# Substitutions in a minibinder against an Ekhidna DUF4440 protein

The target was a DUF4440 domain-containing protein from Ekhidna, and the starting binder was a helical miniprotein of 94 residues.

Target sequence: MKTLIAASLLFITSSLYAQSAQDEIDQQIWTPFTKAWEANDGEAFNAIHSDDVWRINPGRLLVGNEYKSRNAENMQGQIRARIIEFTFETRTSNGNNAYEVGYYRITDSSQEEPRYFVGRFHVAMKKIDGIWKIIQDWDTGEINGEKITPESLVKREFIHFE

Starting binder: DEEQEKYKKEFEKLFNELVELANELAENKENDNDEEEEEEIIDKMEKVLKKLRKVWKKLSKDTKKKYMKQVYPLLDFLRDVNWWVWFEVLNAFI

Backbone model:
């Protein structure tokens, strides 16, 4: 009886004072990412990015304010009938730096049948003043010349961060 | 009602311009793959998209639902032509 109570208290106090990097990244990056993107809120979306963030798409590199000013201008207006979900292939960190690779799936529910749009992300993150920020975000539609399709991802478990 | 017809006409004009530029982008990729021409076409497409974003906000939900039937084939086409432009069009309408 007393041993079980002491173990329960230890778990509670440990939970309050320690978080894994993944828990922090989920709370500080992926949940705000999802909320900002689904709300079409460019300022909230920019807030999770470092000042000198690199956004990399095939054939295009945007850095810092070039990227952030586009997000602020383009992500404003009506909320749309869409969500974004993520699945992870690799999640690594060393306490102050993280590198996560996976796939995103956008579900467009504006029509009677949903439409899906998918891609692959490589996201580098760094703790800056104790807060996780995205410092690089690679977005691609292919792996070694093979297109990523919704069908190619059917076995994966996607997470909707709330 | 008359204001919605004005926005529909403007949308159709701009969307046709976007489709024509998408075809030019595909032709450049297939023929010369000229990087300067590619950048000029993309710049024009981004300017048209900026205007399309403004008109899109003014269209009714029913009209947007109708026009999405034209947007989806353009997205399918662009995915094979240029990933950045595909992503820009996706974010404008989806």
């Amino acid at each position: 009886m007393k041993t079980l109570i002491a173990a329960s208290l230890l778990f509670i106090t440990s939970s309050l004072y320690a978080q894994s990097a993944q828990d922090e990244i989920d709370q500080q990056i992926w949940t705000p990412f999802t909320k900002a993107w689904e709300a079409n809120d460019g300022e909230a979306f920019n807030a999770i990015h470092s000042d000198d963030v690199w956004r990399i798409n095939p054939g295009r590199l945007l850095v810092g304010n070039e990227y952030k000013s586009r997000n602020a201008e383009n992500m404003q207006g009506q909320i749309r009938a869409r969500i974004i979900e993520f699945t992870f292939e690799t999640r690594t960190s060393n306490g102050n730096n993280a590198y996560e690779v996976g796939y995103y799936r956008i579900t467009d529910s504006s029509q009677e049948e949903p439409r899906y749009f998918v891609g692959r992300f490589h996201v580098a993150m760094k703790k800056i003043d104790g807060i996780w920020k995205i410092i690089q975000d690679w977005d691609t539609g292919e792996i070694n010349g093979e297109k990523i399709t919704p069908e190619s991802l059917v076995k994966r478990e996607f997470i909707h961060f709330e | 009602d008359e204001e919605q017809e004005k926005y529909k006409k403007e949308f159709e004009k701009l969307f046709n311009e976007l489709v024509e530029l998408a075809n030019e982008l595909a032709e450049n990729k297939e023929n010369d793959n000229d990087e300067e021409e590619e950048e000029e076409i993309i710049d024009k497409m981004e300017k048209v998209l900026k205007k399309l974003r403004k008109v899109w906000k003014k269209l009714s939900k029913d009209t947007k639902k109708k026009y999405m039937k034209q947007v989806y084939p353009l997205l399918d086409f662009l995915r094979d032509v240029n990933w950045w432009v595909w992503f820009e069009v996706l974010n404008a309408f989806i």

The site on the target spanned several strands, their adjoining loops and a helix carrying R70, E73 and N74. It mixed basic residues (R60, R80, R115, K147) and acidic ones (D108, D139) with nonpolar surface at P58, L62 and F117. All structures and changes in binding were computed, and none was confirmed by measurement.

## 1. R53N/M68L/Y72Q/D80Y

Bearing R53N/M68L/Y72Q/D80Y, the binder was predicted to bind much less strongly than the starting design. No reliable pose emerged. On binder helix 3, Y72 had hydrogen-bonded to target D108 and lain against Q111, R115 and F117, while D80 had paired with target K147. Losing the ring or the charge may have mattered, but neither was isolated.

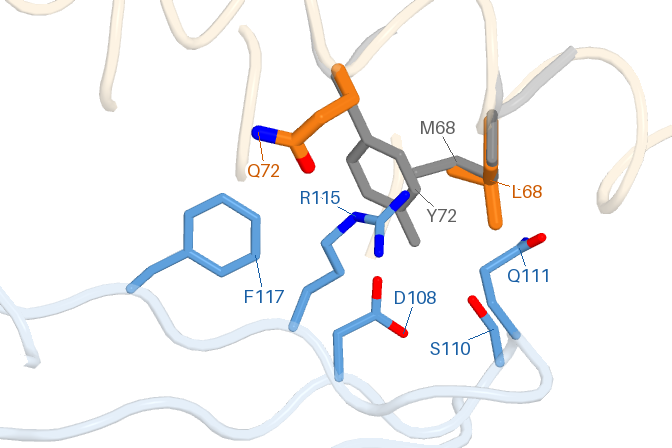
Y72Q and M68L laid onto the earlier pose near target D108, Q111 and F117, with old side chains gray, new ones orange and target residues blue. In every panel, a dashed line is a polar contact in that particular model; the text follows the consensus of the predictions, so the two can differ.

## 2. R53M/L75F

For this binder, R53M/L75F was predicted to hinder binding severely. R53, on helix 2, had hydrogen-bonded to the backbone of target N74, and L75, on helix 3, had rested on target F117. The variant docked differently, with M53 against target W54 and L61, and F75 against W54 and W138. The added hydrophobic surface apparently compensated poorly for leaving the original arrangement.

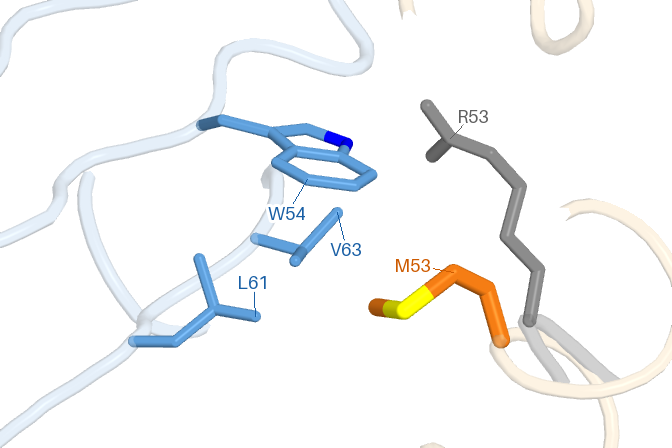
R53M near target W54, L61 and V63, with the old binder laid onto the new pose.

## 3. E46K/F87V/E88L/A92R

With E46K/F87V/E88L/A92R, the modelled binder appeared to bind far less tightly, and its placement was uncertain. Binder E46 (helix 2) and E88 (helix 4) had both formed salt bridges with target R70. Removing those acids while adding positive charges probably suited this arginine-rich surface poorly.

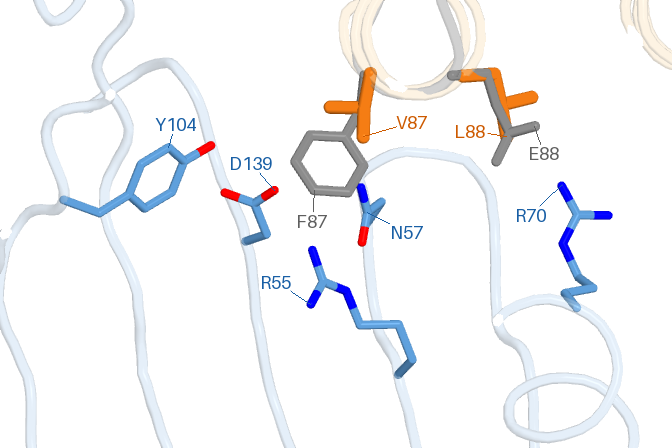
F87V and E88L laid onto the earlier pose near target N57, R70, Y104 and D139.

## 4. F87N

The F87N variant was predicted to be the stronger binder and became the running best. On helix 4, F87 had only grazed target R55, Y104 and D139, and N87 similarly grazed N57, Y104 and D139. These contacts did not explain the gain, although a small amide might fit such polar surroundings better than a phenyl ring.

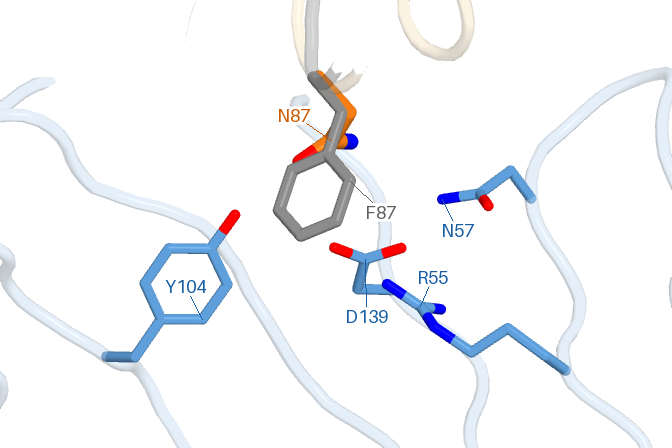
F87N beside target R55, N57, Y104 and D139.

## 5. Y72R/D76E/D80Q/A92N

Compared with the running best, Y72R/D76E/D80Q/A92N was predicted to reduce affinity sharply. It could not be placed with confidence. Binder D76 and A92 had been marginal, so the likelier causes were neutralizing D80, the partner of target K147, and replacing the Y72 ring with a positive charge near target R115.

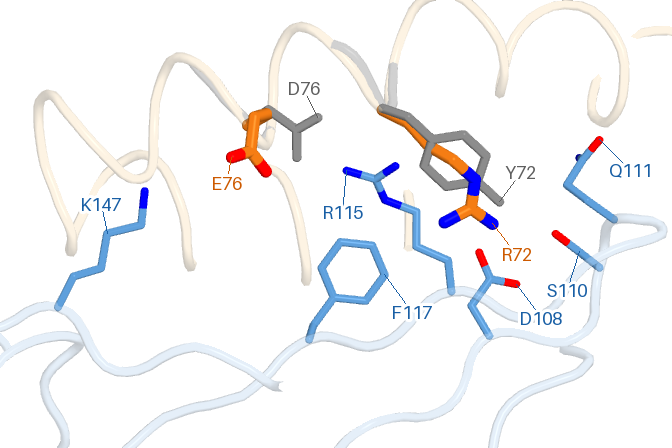
Y72R and D76E laid onto the earlier pose near target D108, R115, F117 and K147.

## 6. Y72A/R79E

The Y72A/R79E pair greatly compromised predicted affinity. Binder A72 contacted target R115 but no longer reached D108, Q111 or F117. Further along helix 3, R79 had hydrogen-bonded to the target backbone at V118 and I148, whereas E79 formed a salt bridge with K147. Binder W83 also lost its hydrogen bond to the target D139 backbone. The new charge pair seemingly could not offset these losses.

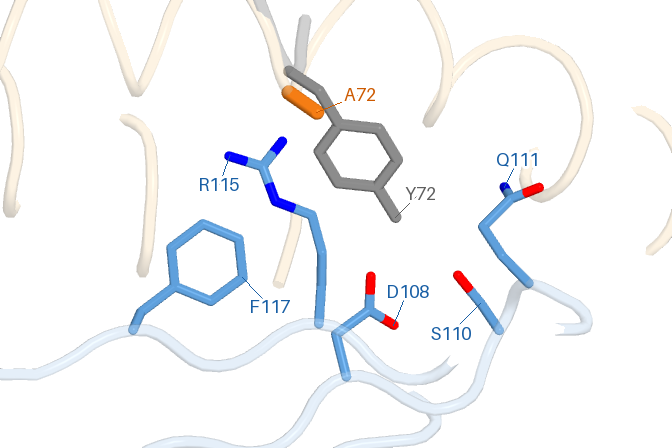
Y72A beside target D108, S110, Q111, R115 and F117.

## 7. E46Q

Bearing E46Q alone, the binder was computed to bind much less strongly. Its salt bridge with target R70 became a neutral hydrogen bond, and binder W83 again lost its bond to the target D139 backbone. Glutamine has nearly the shape of glutamate, which suggested that position 46 needed the negative charge itself.

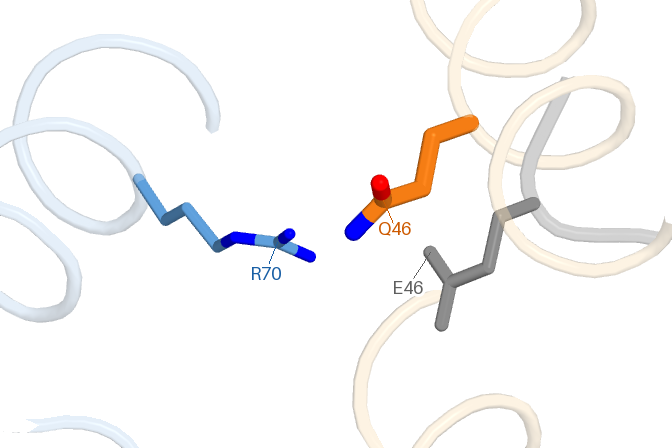
E46Q beside target R70.

## 8. D76Q/N87H

For this binder, D76Q/N87H was expected to hinder binding badly, and no dependable pose was found. Binder D76 had only brushed target R115, and N87 had made light contact around target D139. Crowding by histidine or the loss of an acid was conceivable, but such faint contacts left the size of the drop unexplained.

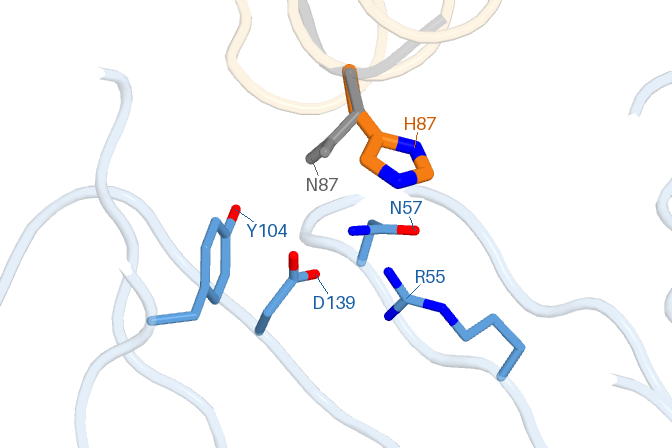
N87H laid onto the earlier pose near target R55, N57, Y104 and D139.

## 9. E39D/D80N/E88L/L90W

With E39D/D80N/E88L/L90W, the binder appeared far less tightly bound in the prediction. Binder D80 and E88 gave up their salt bridges with target K147 and R70. On helix 4, W90 added target R82, I106 and D108 to the F117 contact that leucine had made. However, the pose shifted and binder W83 left target P58 and G119, so the extra bulk may have come at a neighbor's expense.

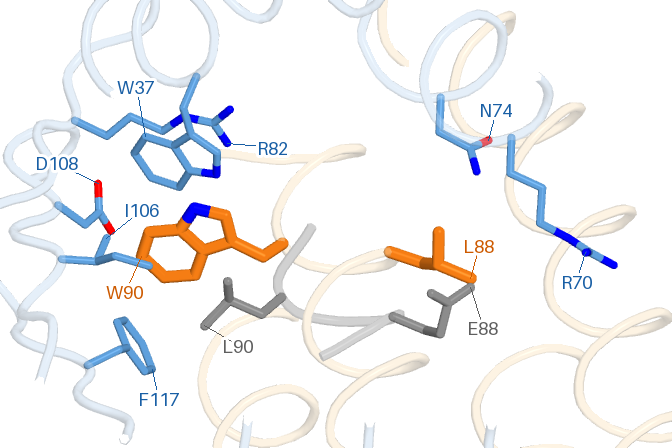
L90W and E88L with target R70, N74, R82, I106 and F117.

## 10. E39Q/E46M/L75F/L90W

Built from the running best, E39Q/E46M/L75F/L90W was predicted to be the weaker binder. Binder F75 stayed on target F117, and W90 reached W37, I106 and F117. M46 made no lasting contact, forfeiting the salt bridge with target R70, while binder E88 replaced D43 as a partner of target R60. Losing the acid at 46 was again a plausible cause, although this drop was smaller than with E46Q alone.

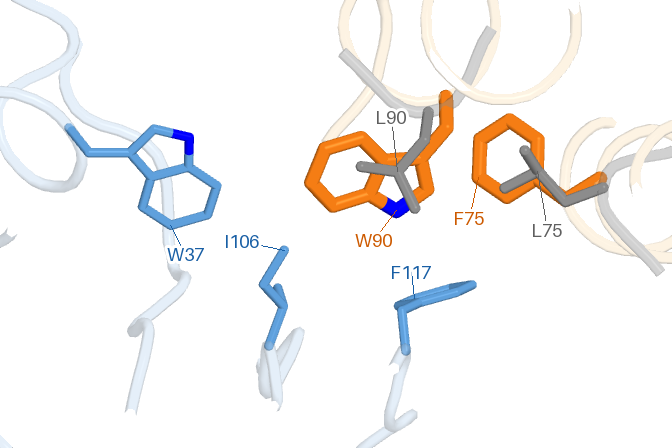
L90W and L75F beside target W37, I106 and F117.

## 11. I42V/W84Y

Relative to the running best, I42V/W84Y was predicted to enhance affinity, and both substitutions were carried forward. On helix 2, V42 settled against target R60, which isoleucine had scarcely reached. On helix 4, Y84 kept the tryptophan's contacts with target N57, R60 and L62 and added a backbone-to-backbone hydrogen bond with P58. The smaller side chains may have allowed a closer fit, though neither was tested alone. The gain came despite binder E88 losing its salt bridge with target R70.

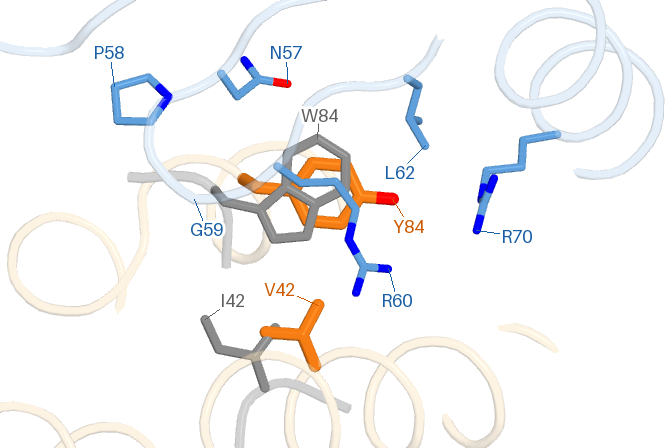
W84Y and I42V beside target N57, P58, R60 and L62.

## 12. R79E/Y84E

The R79E/Y84E pair compromised computed affinity. Binder E79 again traded hydrogen bonds to the target backbone for a salt bridge with K147. E84 paired with target R60 but lost the contacts with N57, P58 and L62. Binder E88 gained salt bridges with both target R60 and R70, while D43 and E46 lost theirs. The added acids seemed mostly to reshuffle charge pairs while sacrificing aromatic packing.

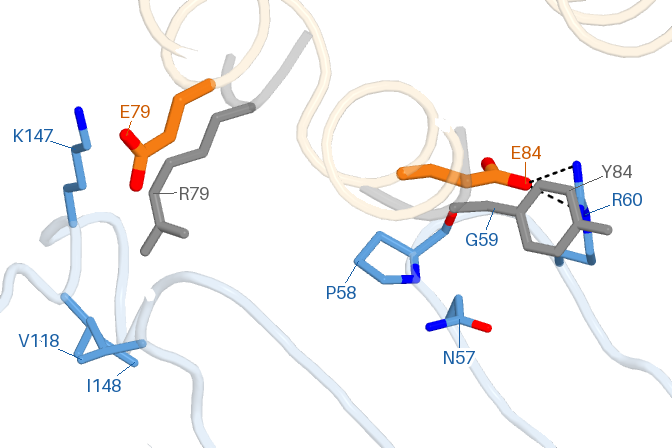
Y84E and R79E with target N57, P58, R60, V118 and K147.

## 13. R79S/N82H/W86Y/A92V

Bearing R79S/N82H/W86Y/A92V, the binder was predicted to bind more strongly and became the running best. Binder S79 hydrogen-bonded to target K147 in place of the arginine's backbone contacts, and binder D80 now packed against that lysine as well. Removing a positive charge beside K147 may have helped.

In the binder loop before helix 4, H82 leaned on target G59, while Y84 gained contact with G59 and a hydrogen bond to R70. Binder Y86 and V92 had looser holds on target F117 and R80, respectively, than their predecessors. No single substitution could be credited.

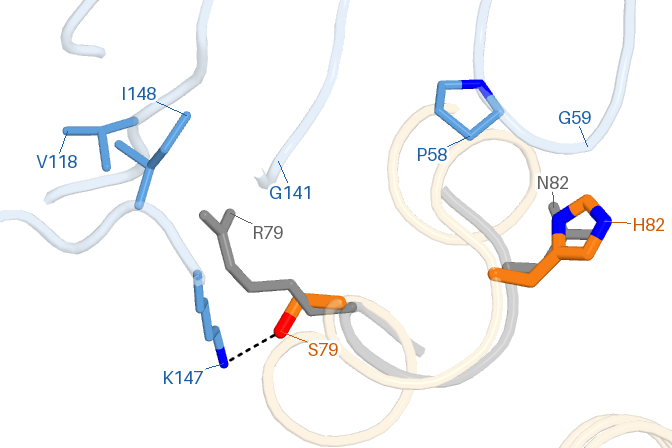
R79S and N82H with target P58, G59, V118, K147 and I148.

## 14. E46Q/W83L

For this binder, E46Q/W83L was predicted to hinder binding greatly. E46 had by now been pairing with both target R60 and R70, whereas Q46 held only R70, without a charge pair. On helix 4, L83 still met target P58, T140 and G141 but lost N57 and the hydrogen bonds to D139, which a leucine side chain cannot donate. Because E46Q had already been costly alone, the share due to W83L was unclear.

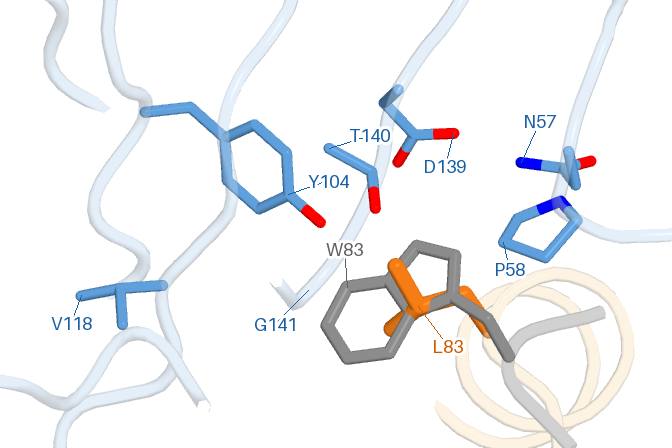
W83L beside target N57, P58, D139, T140 and G141.

## 15. E39Y/K69A/Y72I/L75V

With E39Y/K69A/Y72I/L75V, predicted binding was far less tight, and no convincing complex formed. Binder E39 and K69 had been peripheral. Y72, however, had hydrogen-bonded to target D108 and S110 and shared F117 with L75. Isoleucine lacks the hydroxyl, and shortening both side chains probably left F117 poorly covered.

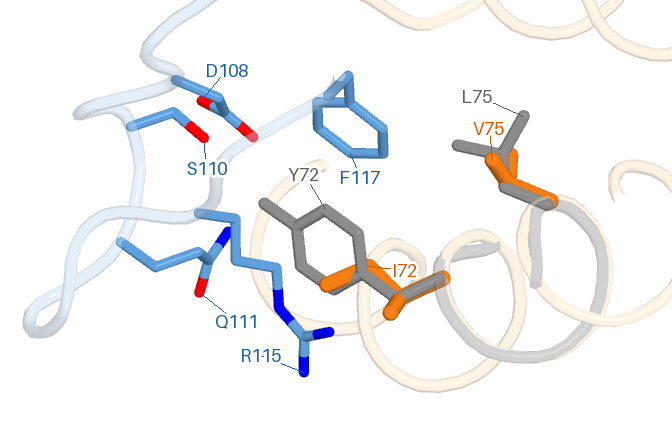
Y72I and L75V laid onto the earlier pose near target D108, S110 and F117.

## 16. D1S/H82N

The D1S/H82N variant was predicted to be neither clearly stronger nor weaker than the running best, which was retained. Binder position 1 stayed off the interface. Restoring asparagine at binder position 82 loosened the contact with target G59, and Y84 lost its hydrogen bond to target R70. Neither interaction therefore seemed essential.

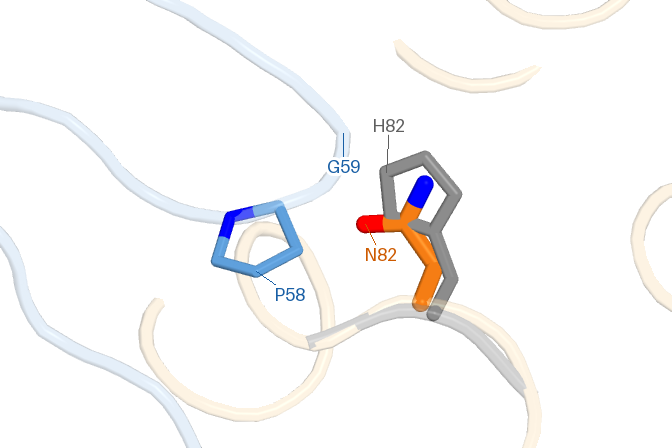
H82N beside target P58 and G59.

## 17. E39I/E46W/Y72W/I94W

Against the running best, E39I/E46W/Y72W/I94W was predicted to reduce affinity steeply. The pose was unresolved. The variant removed the binder's E46 charge and Y72 hydroxyl, and enlarged the terminal I94, which had nestled against target D108 and F117. Lost polar contacts and crowding were both plausible causes.

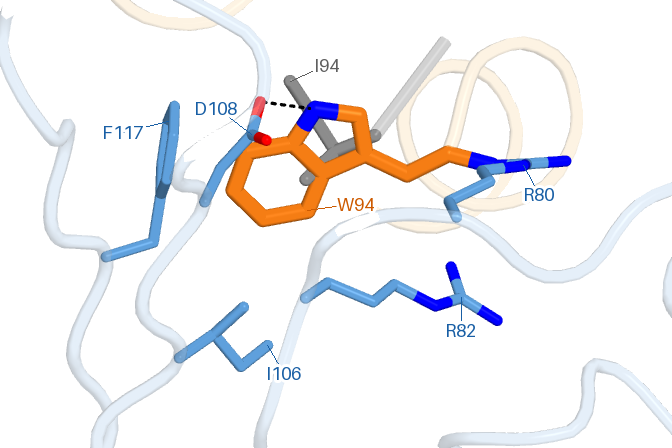
I94W beside target R80, R82, I106, D108 and F117.

## 18. E46A/Y86T/N87Q/F93Y

The E46A/Y86T/N87Q/F93Y set severely compromised predicted affinity. Binder N87 had come to hydrogen-bond with target D139, and Q87 kept that bond while adding one to N57. T86 lost a faint contact with target F117, and Y93 remained marginal. A46 could pair with neither target R60 nor R70, and binder V42 came away from R60, making the missing acid the leading suspect.

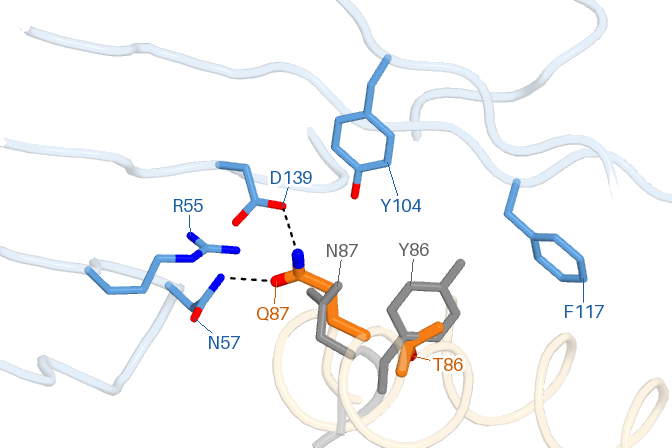
N87Q and Y86T beside target N57, Y104, F117 and D139.

## What the predictions favored

The best design was variant 13, carrying I42V/R79S/N82H/W84Y/W86Y/F87N/A92V. It had a confidently modelled interface and was predicted to bind far more strongly than the starting design.

Final binder: DEEQEKYKKEFEKLFNELVELANELAENKENDNDEEEEEEIVDKMEKVLKKLRKVWKKLSKDTKKKYMKQVYPLLDFLSDVHWYVYNEVLNVFI

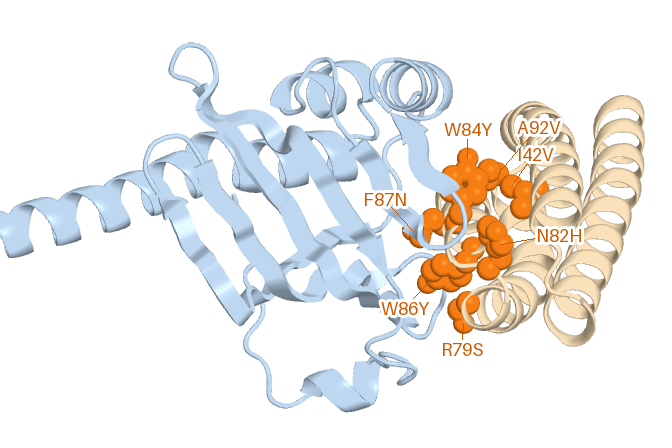
The final complex, with the target pale blue, the binder pale orange and side chains that differ from the start as orange spheres.

On helix 2, the predictions favored an acid at binder position 46, facing target R60 and R70, with D43 and a compact V42 also meeting R60. Even the near-identical glutamine at 46 carried a large predicted cost.

On helix 3, they favored tyrosine at 72, offering a ring to target R115 and F117 and a hydroxyl to D108 and S110. Binder L75, L90 and I94 completed the nonpolar cover of F117, and a small polar S79 and an acidic D80 met target K147. On helix 4, they favored W83 between target P58 and D139, Y84 against N57, R60 and L62, and a small amide at 87. Only the preferences at 46 and 87 rested on single substitutions, so the others were less certain.

The changes to avoid were neutralizing E46 or D80, replacing Y72, adding bulk around target F117, and trading aromatic packing for extra salt bridges. Across these variants, a new contact did not by itself mean stronger predicted binding.